The target was a bacterial alkaline-shock protein: MQRVKSVGRPRRSGQVSITEQVIASIAGIAALEIEGVAGLWGNVADRLKALLGDERRGVLARLSEDSVRLTLHVAIQYGHPIRQVARRLQMRVKEEVETMTGLRVSGVDVYVQDLMLPGEREHE

The starting binder was a nanobody, numbered sequentially along its chain: EVQLVESGGGLVQPGGSLRLSCAASGFTFSGYLMSWVRQAPGKGLEWVATINRDGKGKDYVDSVKGRFTISRDNAKKSLYLQMNSLRAEDTAVYYCAKGIFISDDDDFDYRGQGTLVTVSS

Predicted starting complex, target first:
Amino acid sequence: MQRVKSVGRPRRSGQVSITEQVIASIAGIAALEIEGVAGLWGNVADRLKALLGDERRGVLARLSEDSVRLTLHVAIQYGHPIRQVARRLQMRVKEEVETMTGLRVSGVDVYVQDLMLPGEREHE
Amino acid sequence: EVQLVESGGGLVQPGGSLRLSCAASGFTFSGYLMSWVRQAPGKGLEWVATINRDGKGKDYVDSVKGRFTISRDNAKKSLYLQMNSLRAEDTAVYYCAKGIFISDDDDFDYRGQGTLVTVSS
């Protein structure tokens, strides 16, 4: 369980805080736009686990005073160059999060959890 | 907690072979892509090979293609690296790793203590 905190921008009266959940959503949308990304880890499988109360996500955001560090768990389509896809993912996610939130992204960590083979389905 | 224990390293002459093993515990081994990485003396970590969850998808750094074979046995929670036609530049501490971890600072996930492979005349 995470607690919602101000993201280090609240010097002005009435400033709305950006939560880790919102940041993670921005990062997740950006990640799914990258060619070669087959999905976020647990996107489909975690819908079933969410019904059972397991809320693990493919994107984690860790806020500090003026920055955020992101961790993404992804599946990559087989046949794409894994490291190149991951680096494009890092750049795109950093750019999108910084643009949308004004926070500095101190790092984007990518866990490649699976390779999606041709014809392979995410569920057994 | 995740534990990875590498073994099978040793001293071998150029052209020789070794088989590395990695025993895994503390996580559902069959649910994760696994990798081998290495660190030569005085150098950073270098990715060597990756194998997907069911063992069918494999990828290798160019310098080892045709010489190294990654494999896994999900029933035994074990990962393997068969290294043939070894060269002096293969000398390194070899680590197995859960998944592929790529960061701005480091490129690889945490691993065990490693197993030393020395290729020397």

Nothing here was measured experimentally; structures and binding effects alike were computational predictions.

The first round changed the binder's serine 103 to tyrosine in CDR3, where the serine had only grazed the target's Arg69, Gln90, Val108 and Asp109. The prediction was a large regression from the starting design, which remained the template, the best design so far and the basis for each new variant. No reliable binding pose emerged, perhaps because the ring could not fit where serine had sat.

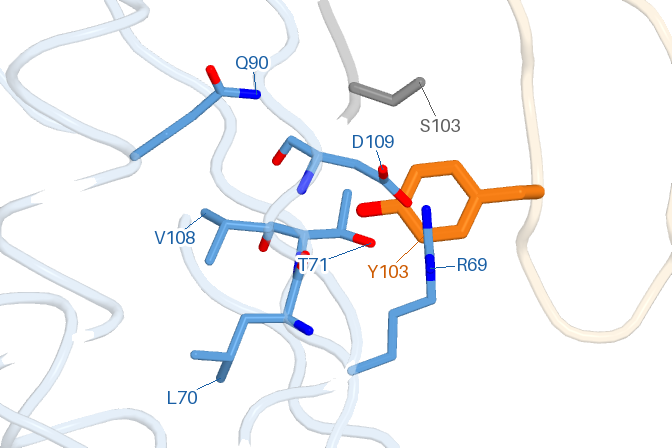
Serine 103 (gray) to tyrosine (orange), overlaid on the template's pose, with target residues including Arg69, Gln90, Val108 and Asp109 in blue. Throughout, dashed lines are the polar contacts of just the one model drawn; the discussion ignores those that don't recur across predictions.

Round two changed aspartate 105 to tyrosine, replacing a CDR3 residue that formed a salt bridge with the target's Arg69. Taken alone, this variant was predicted to bind about as tightly as the template, which was kept. Tyrosine only brushed Arg69, suggesting that the salt bridge contributed little overall.

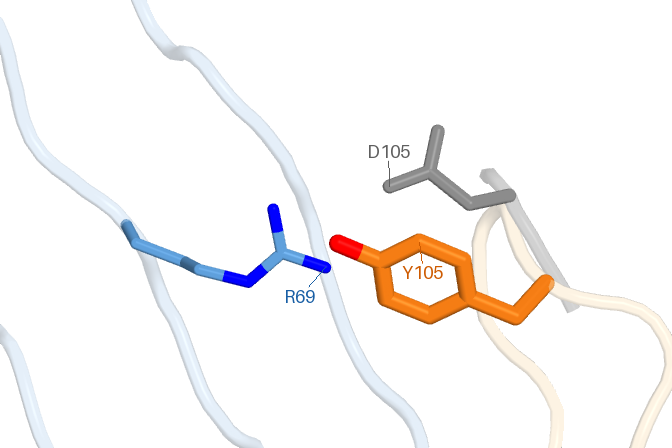
Aspartate 105 to tyrosine, beside the target's Arg69.

Round three altered the same partner of Arg69, taking aspartate 105 to glycine. In predicted standing, the variant roughly matched the template and was not adopted. Glycine made no lasting target contact, so this side chain seemed dispensable. Salt bridges often gain little over the interactions their charges would otherwise make with water.

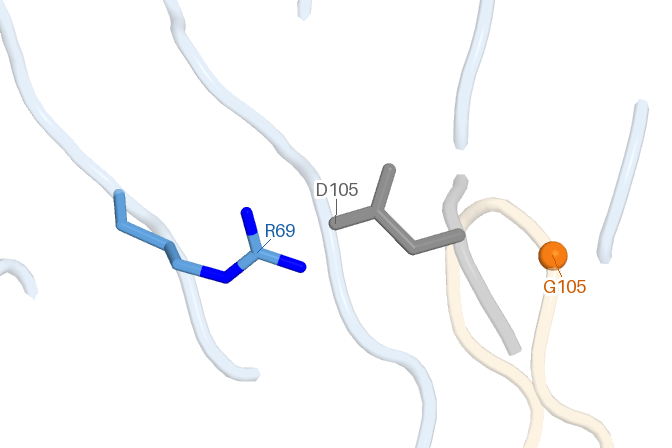
Aspartate 105 to glycine, beside the target's Arg69.

Round four changed aspartate 104 to arginine in CDR3, where the aspartate had hydrogen-bonded to the backbone of the target's Val108. What this did, in the model, was sharply reduce binding, so aspartate stayed. The variant could not be placed with confidence. A long, positive side chain may have been hard to accommodate near the target's own Arg69.

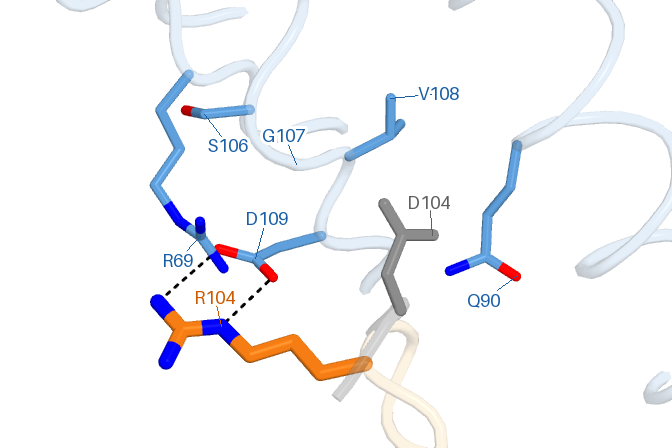
Aspartate 104 to arginine, with target residues including Arg69, Gln90 and Val108.

Round five changed phenylalanine 101 to threonine, removing a CDR3 ring that lay against the target's Asp109 and Tyr111. Relative to the template, predicted binding deteriorated, and the replacement was dropped. The bound arrangement was uncertain, but threonine was plausibly too small and polar to cover Tyr111.

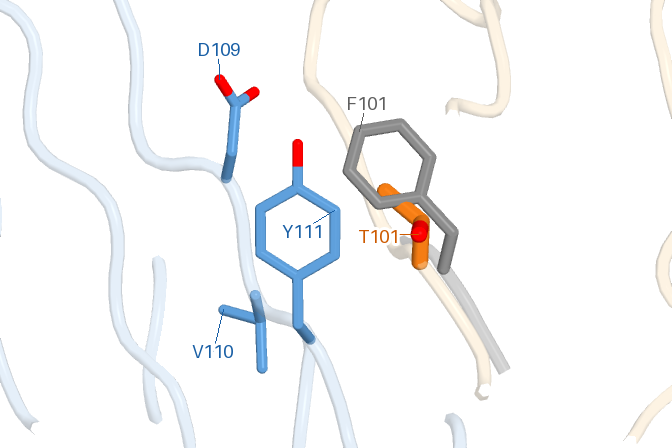
Phenylalanine 101 to threonine, with the target's Asp109, Val110 and Tyr111.

Round six took the same ring away from Asp109 and Tyr111, changing phenylalanine 101 to isoleucine. By the prediction, this probably made little difference to binding, and the template stood. Isoleucine still rested on Tyr111, while the pose shifted to bring the binder's Trp47 and Asp59 against the target's Ile82, and the binder's Thr50 against the target's Leu115. A sizeable nonpolar group seemed sufficient, although those added contacts may have compensated for the ring.

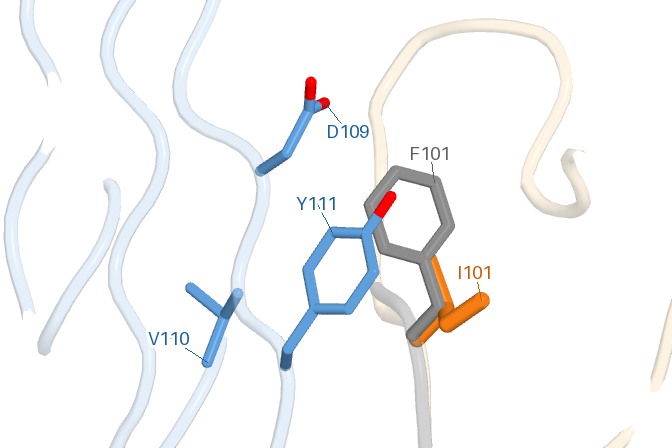
Phenylalanine 101 to isoleucine, with the target's Asp109, Val110 and Tyr111.

Round seven changed serine 103 to tryptophan, at the site lightly touching the target's Arg69, Gln90, Val108 and Asp109. The computed result was a severe regression from the template, and serine was retained. As with tyrosine, no dependable pose was found, strengthening the inference that this position lacked room for a large ring.

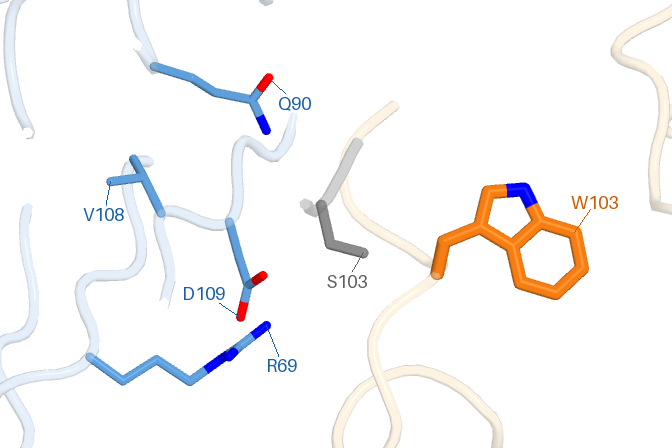
Serine 103 to tryptophan, overlaid on the template's pose, with the target's Arg69, Gln90, Val108 and Asp109.

Round eight changed glycine 57 to leucine in CDR2, where glycine had made only glancing contact with the target's Leu117. On its own, this replacement was predicted to tighten binding, and the variant became the template. Leucine nestled against the target's Tyr78, Leu115 and Leu117. It probably helped by shielding from water a hydrophobic patch that glycine, having no side chain, had left uncovered.

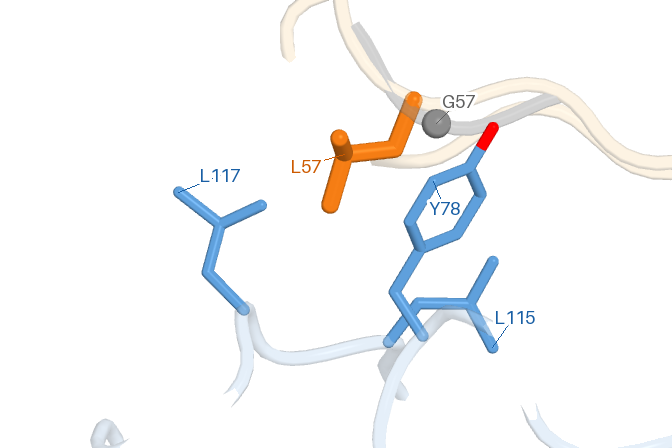
Glycine 57 to leucine, with the target's Tyr78, Leu115 and Leu117.

Round nine changed leucine 57 to asparagine, putting a polar group of similar size on that patch. The variant underperformed the template by a wide predicted margin, so leucine stayed. Asparagine still touched the target's Leu117 and hydrogen-bonded to the backbone of Leu115, but lost the packing against Tyr78 and Leu115. The hydrogen bond apparently could not repay the lost nonpolar contact.

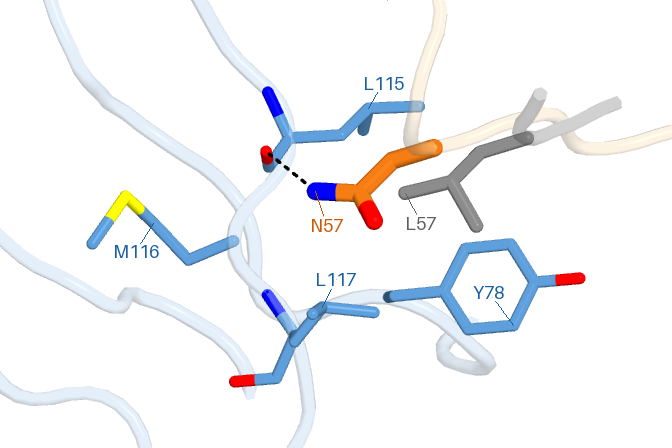
Leucine 57 to asparagine, with the target's Tyr78, Leu115, Met116 and Leu117.

Round ten changed aspartate 59 to leucine, at a CDR2 position that just reached the target's Ile82. Compared with the template, modelled binding weakened, and the variant was set aside. Yet leucine packed against the target's Tyr78, Ile82 and Leu115. These contacts did not explain the loss, a reminder that extra hydrophobic contact does not guarantee a gain.

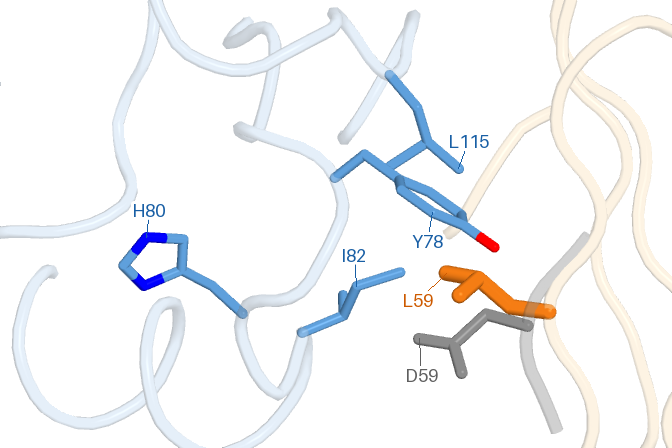
Aspartate 59 to leucine, with the target's Tyr78, His80, Ile82 and Leu115.

Round eleven changed threonine 50 to valine in CDR2, where threonine had skimmed the target's Leu115. According to the model, this probably improved binding, and valine joined Leu57 in the template. It touched the target's Ile82 and Leu115 only lightly. Valine has nearly threonine's shape, with a methyl in place of the hydroxyl, so the benefit may have come from removing a polar group from nonpolar surroundings.

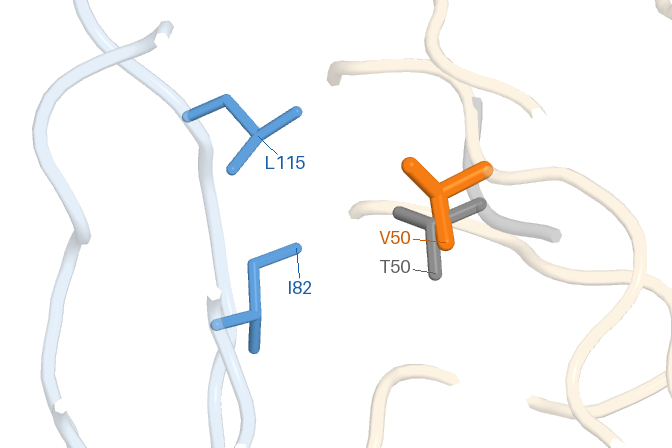
Threonine 50 to valine, with the target's Ile82 and Leu115.

Round twelve changed lysine 56 to isoleucine, at a CDR2 position with no persistent target contact. Basically, this left predicted binding as it was, and lysine remained. Isoleucine did not engage the target either, which likely explained the indifference. Elsewhere, the binder's Asp109 gained packing and a hydrogen bond with the target's Tyr111, while the binder's Ile102 and Asp104 lost packing against the target's Arg83 and Gly107, respectively.

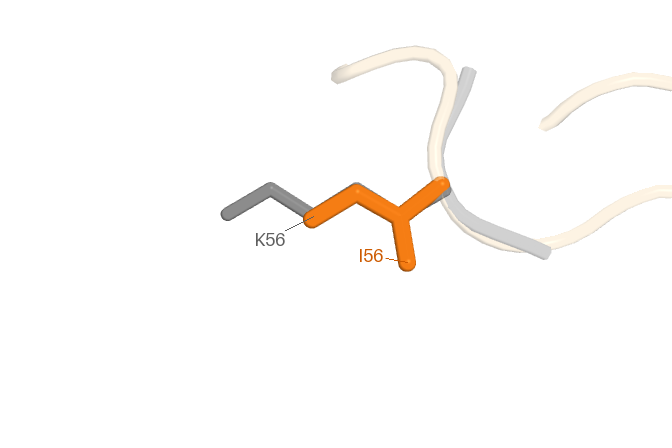
Lysine 56 to isoleucine, with no target residue near enough to be drawn.

Round thirteen changed isoleucine 100 to leucine in CDR3. The isoleucine had leaned on the target's Ile82 and Val112 and shared a backbone-to-backbone hydrogen bond with Val112. The prediction was an improvement on the template, and leucine was carried forward. It kept the backbone bond but lost the packing. Meanwhile, the binder's framework residue Trp47 settled against Ile82, and its Asp104 gained packing with the target's Val108 and a backbone hydrogen bond to the target's Asp109. Hydrogen bonds from the binder's Ser103 and Asp104 to the target's Arg69 and Gln90, respectively, disappeared. Moving the side chain's branch point may have let the wider interface seat better.

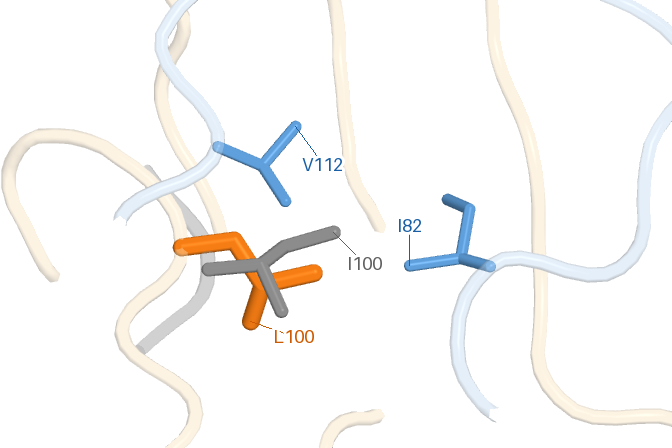
Isoleucine 100 to leucine, with the target's Ile82 and Val112.

Round fourteen changed leucine 100 to valine, at the residue whose backbone paired with the target's Val112. This variant was expected to bind less tightly than the template and was not kept. The backbone pairing survived, but the binder's Ser103 and Asp104 reverted to their earlier contacts, and its Ile102 lost a backbone hydrogen bond to the target's Gln90. Valine, like isoleucine, branches next to the backbone, which may have encouraged a less favorable loop arrangement.

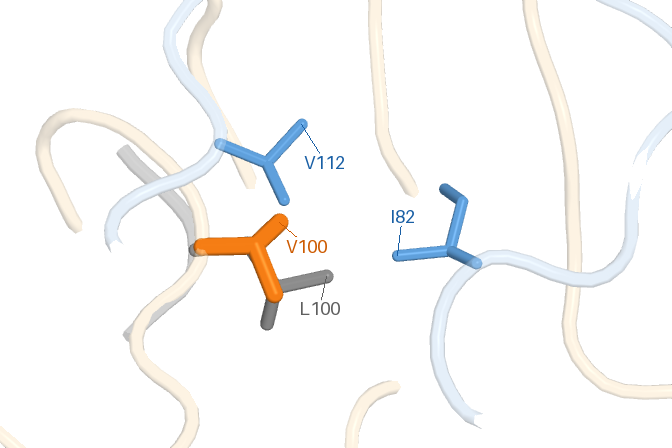
Leucine 100 to valine, with the target's Ile82 and Val112.

Round fifteen changed aspartate 104 to proline. The aspartate had lain against the target's Gly107 and Val108 and hydrogen-bonded with its Val108 and Asp109. In computed standing, the variant about matched the template, which stayed in place. Proline kept the packing against Val108, and the binder's Ser103 regained its hydrogen bond to the target's Arg69. The acid thus seemed inessential, suggesting that arginine's earlier penalty arose from its own size or charge.

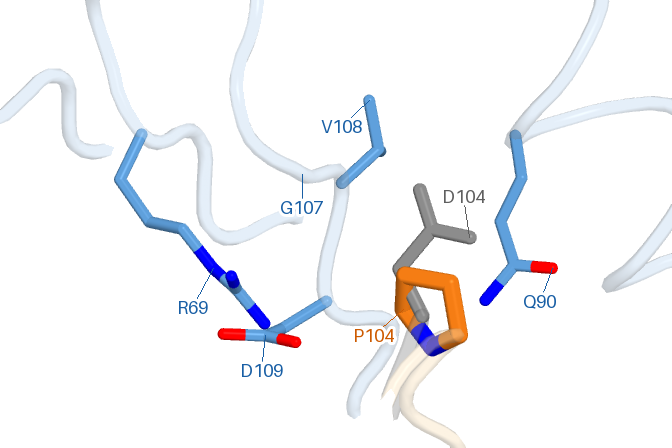
Aspartate 104 to proline, with target residues including Gly107, Val108 and Asp109.

Round sixteen changed leucine 33 to asparagine in CDR1, where leucine had rested along the target's Gln113, Asp114 and Leu115. The effect was to reduce predicted binding drastically, and the template was unchanged. No trustworthy pose was obtained. Asparagine's amide probably could not substitute for leucine's nonpolar surface along this strand.

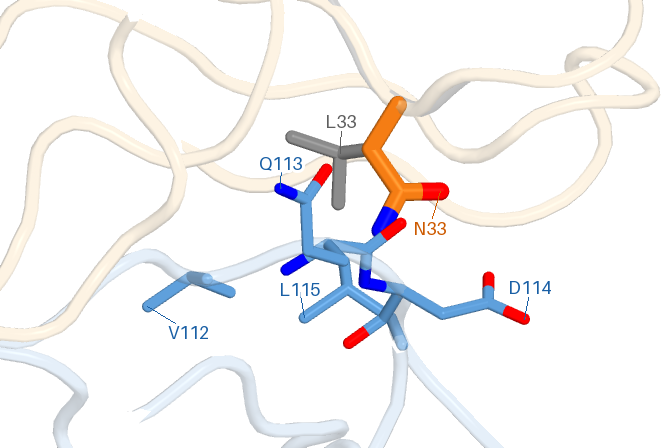
Leucine 33 to asparagine, overlaid on the template's pose, with the target's Val112, Gln113, Asp114 and Leu115.

Round seventeen changed leucine 100 to histidine, again at the backbone partner of the target's Val112. Relative to the template, predicted binding declined, so leucine was retained. Histidine preserved the backbone bond, but the binder's Trp47 no longer packed against the target's Ile82. Since every residue tried here made that bond, the side chain likely mattered through how it positioned other parts of the binder.

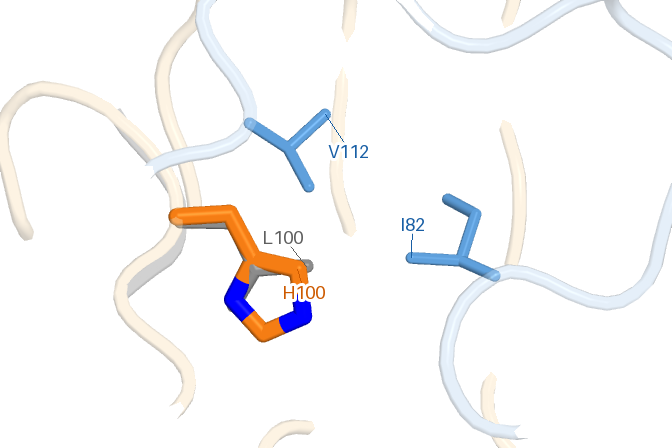
Leucine 100 to histidine, with the target's Ile82 and Val112.

The best design overall combined threonine 50 to valine, glycine 57 to leucine and isoleucine 100 to leucine. It had a confidently modelled interface and was predicted to bind far better than the starting nanobody.

Its sequence was: EVQLVESGGGLVQPGGSLRLSCAASGFTFSGYLMSWVRQAPGKGLEWVAVINRDGKLKDYVDSVKGRFTISRDNAKKSLYLQMNSLRAEDTAVYYCAKGLFISDDDDFDYRGQGTLVTVSS

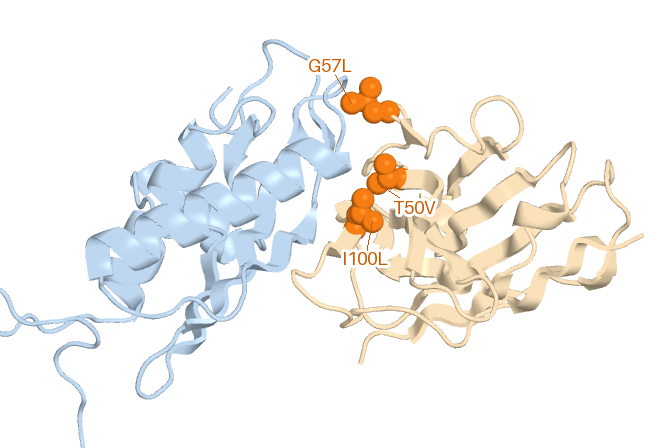
The final complex, with the target in pale blue, the binder in pale orange, and the replaced side chains Val50, Leu57 and Leu100 as orange spheres.

Against this target, the predictions favored a binder that paired with a strand and covered the neighboring hydrophobic surface. In CDR3, the backbones of Leu100 and Ile102 bonded to the target's Val112 and Val110. Leucine was the best side chain tried at 100, position 101 needed a substantial nonpolar group against the target's Tyr111, and small serine suited 103. Outside CDR3, the predictions favored leucines at 33 and 57 and valine at 50, all around the target's Leu115. The binder's Trp47 also packed against the target's Ile82, and its Arg53 formed a salt bridge with the target's Asp114, though neither was varied.

Binder positions 56 and 105 tolerated the replacements tried, and 104 accepted proline. The predictions disfavored large rings at 103, arginine at 104, valine or histidine at 100, leucine at 59, and small polar side chains at 33, 57 or 101.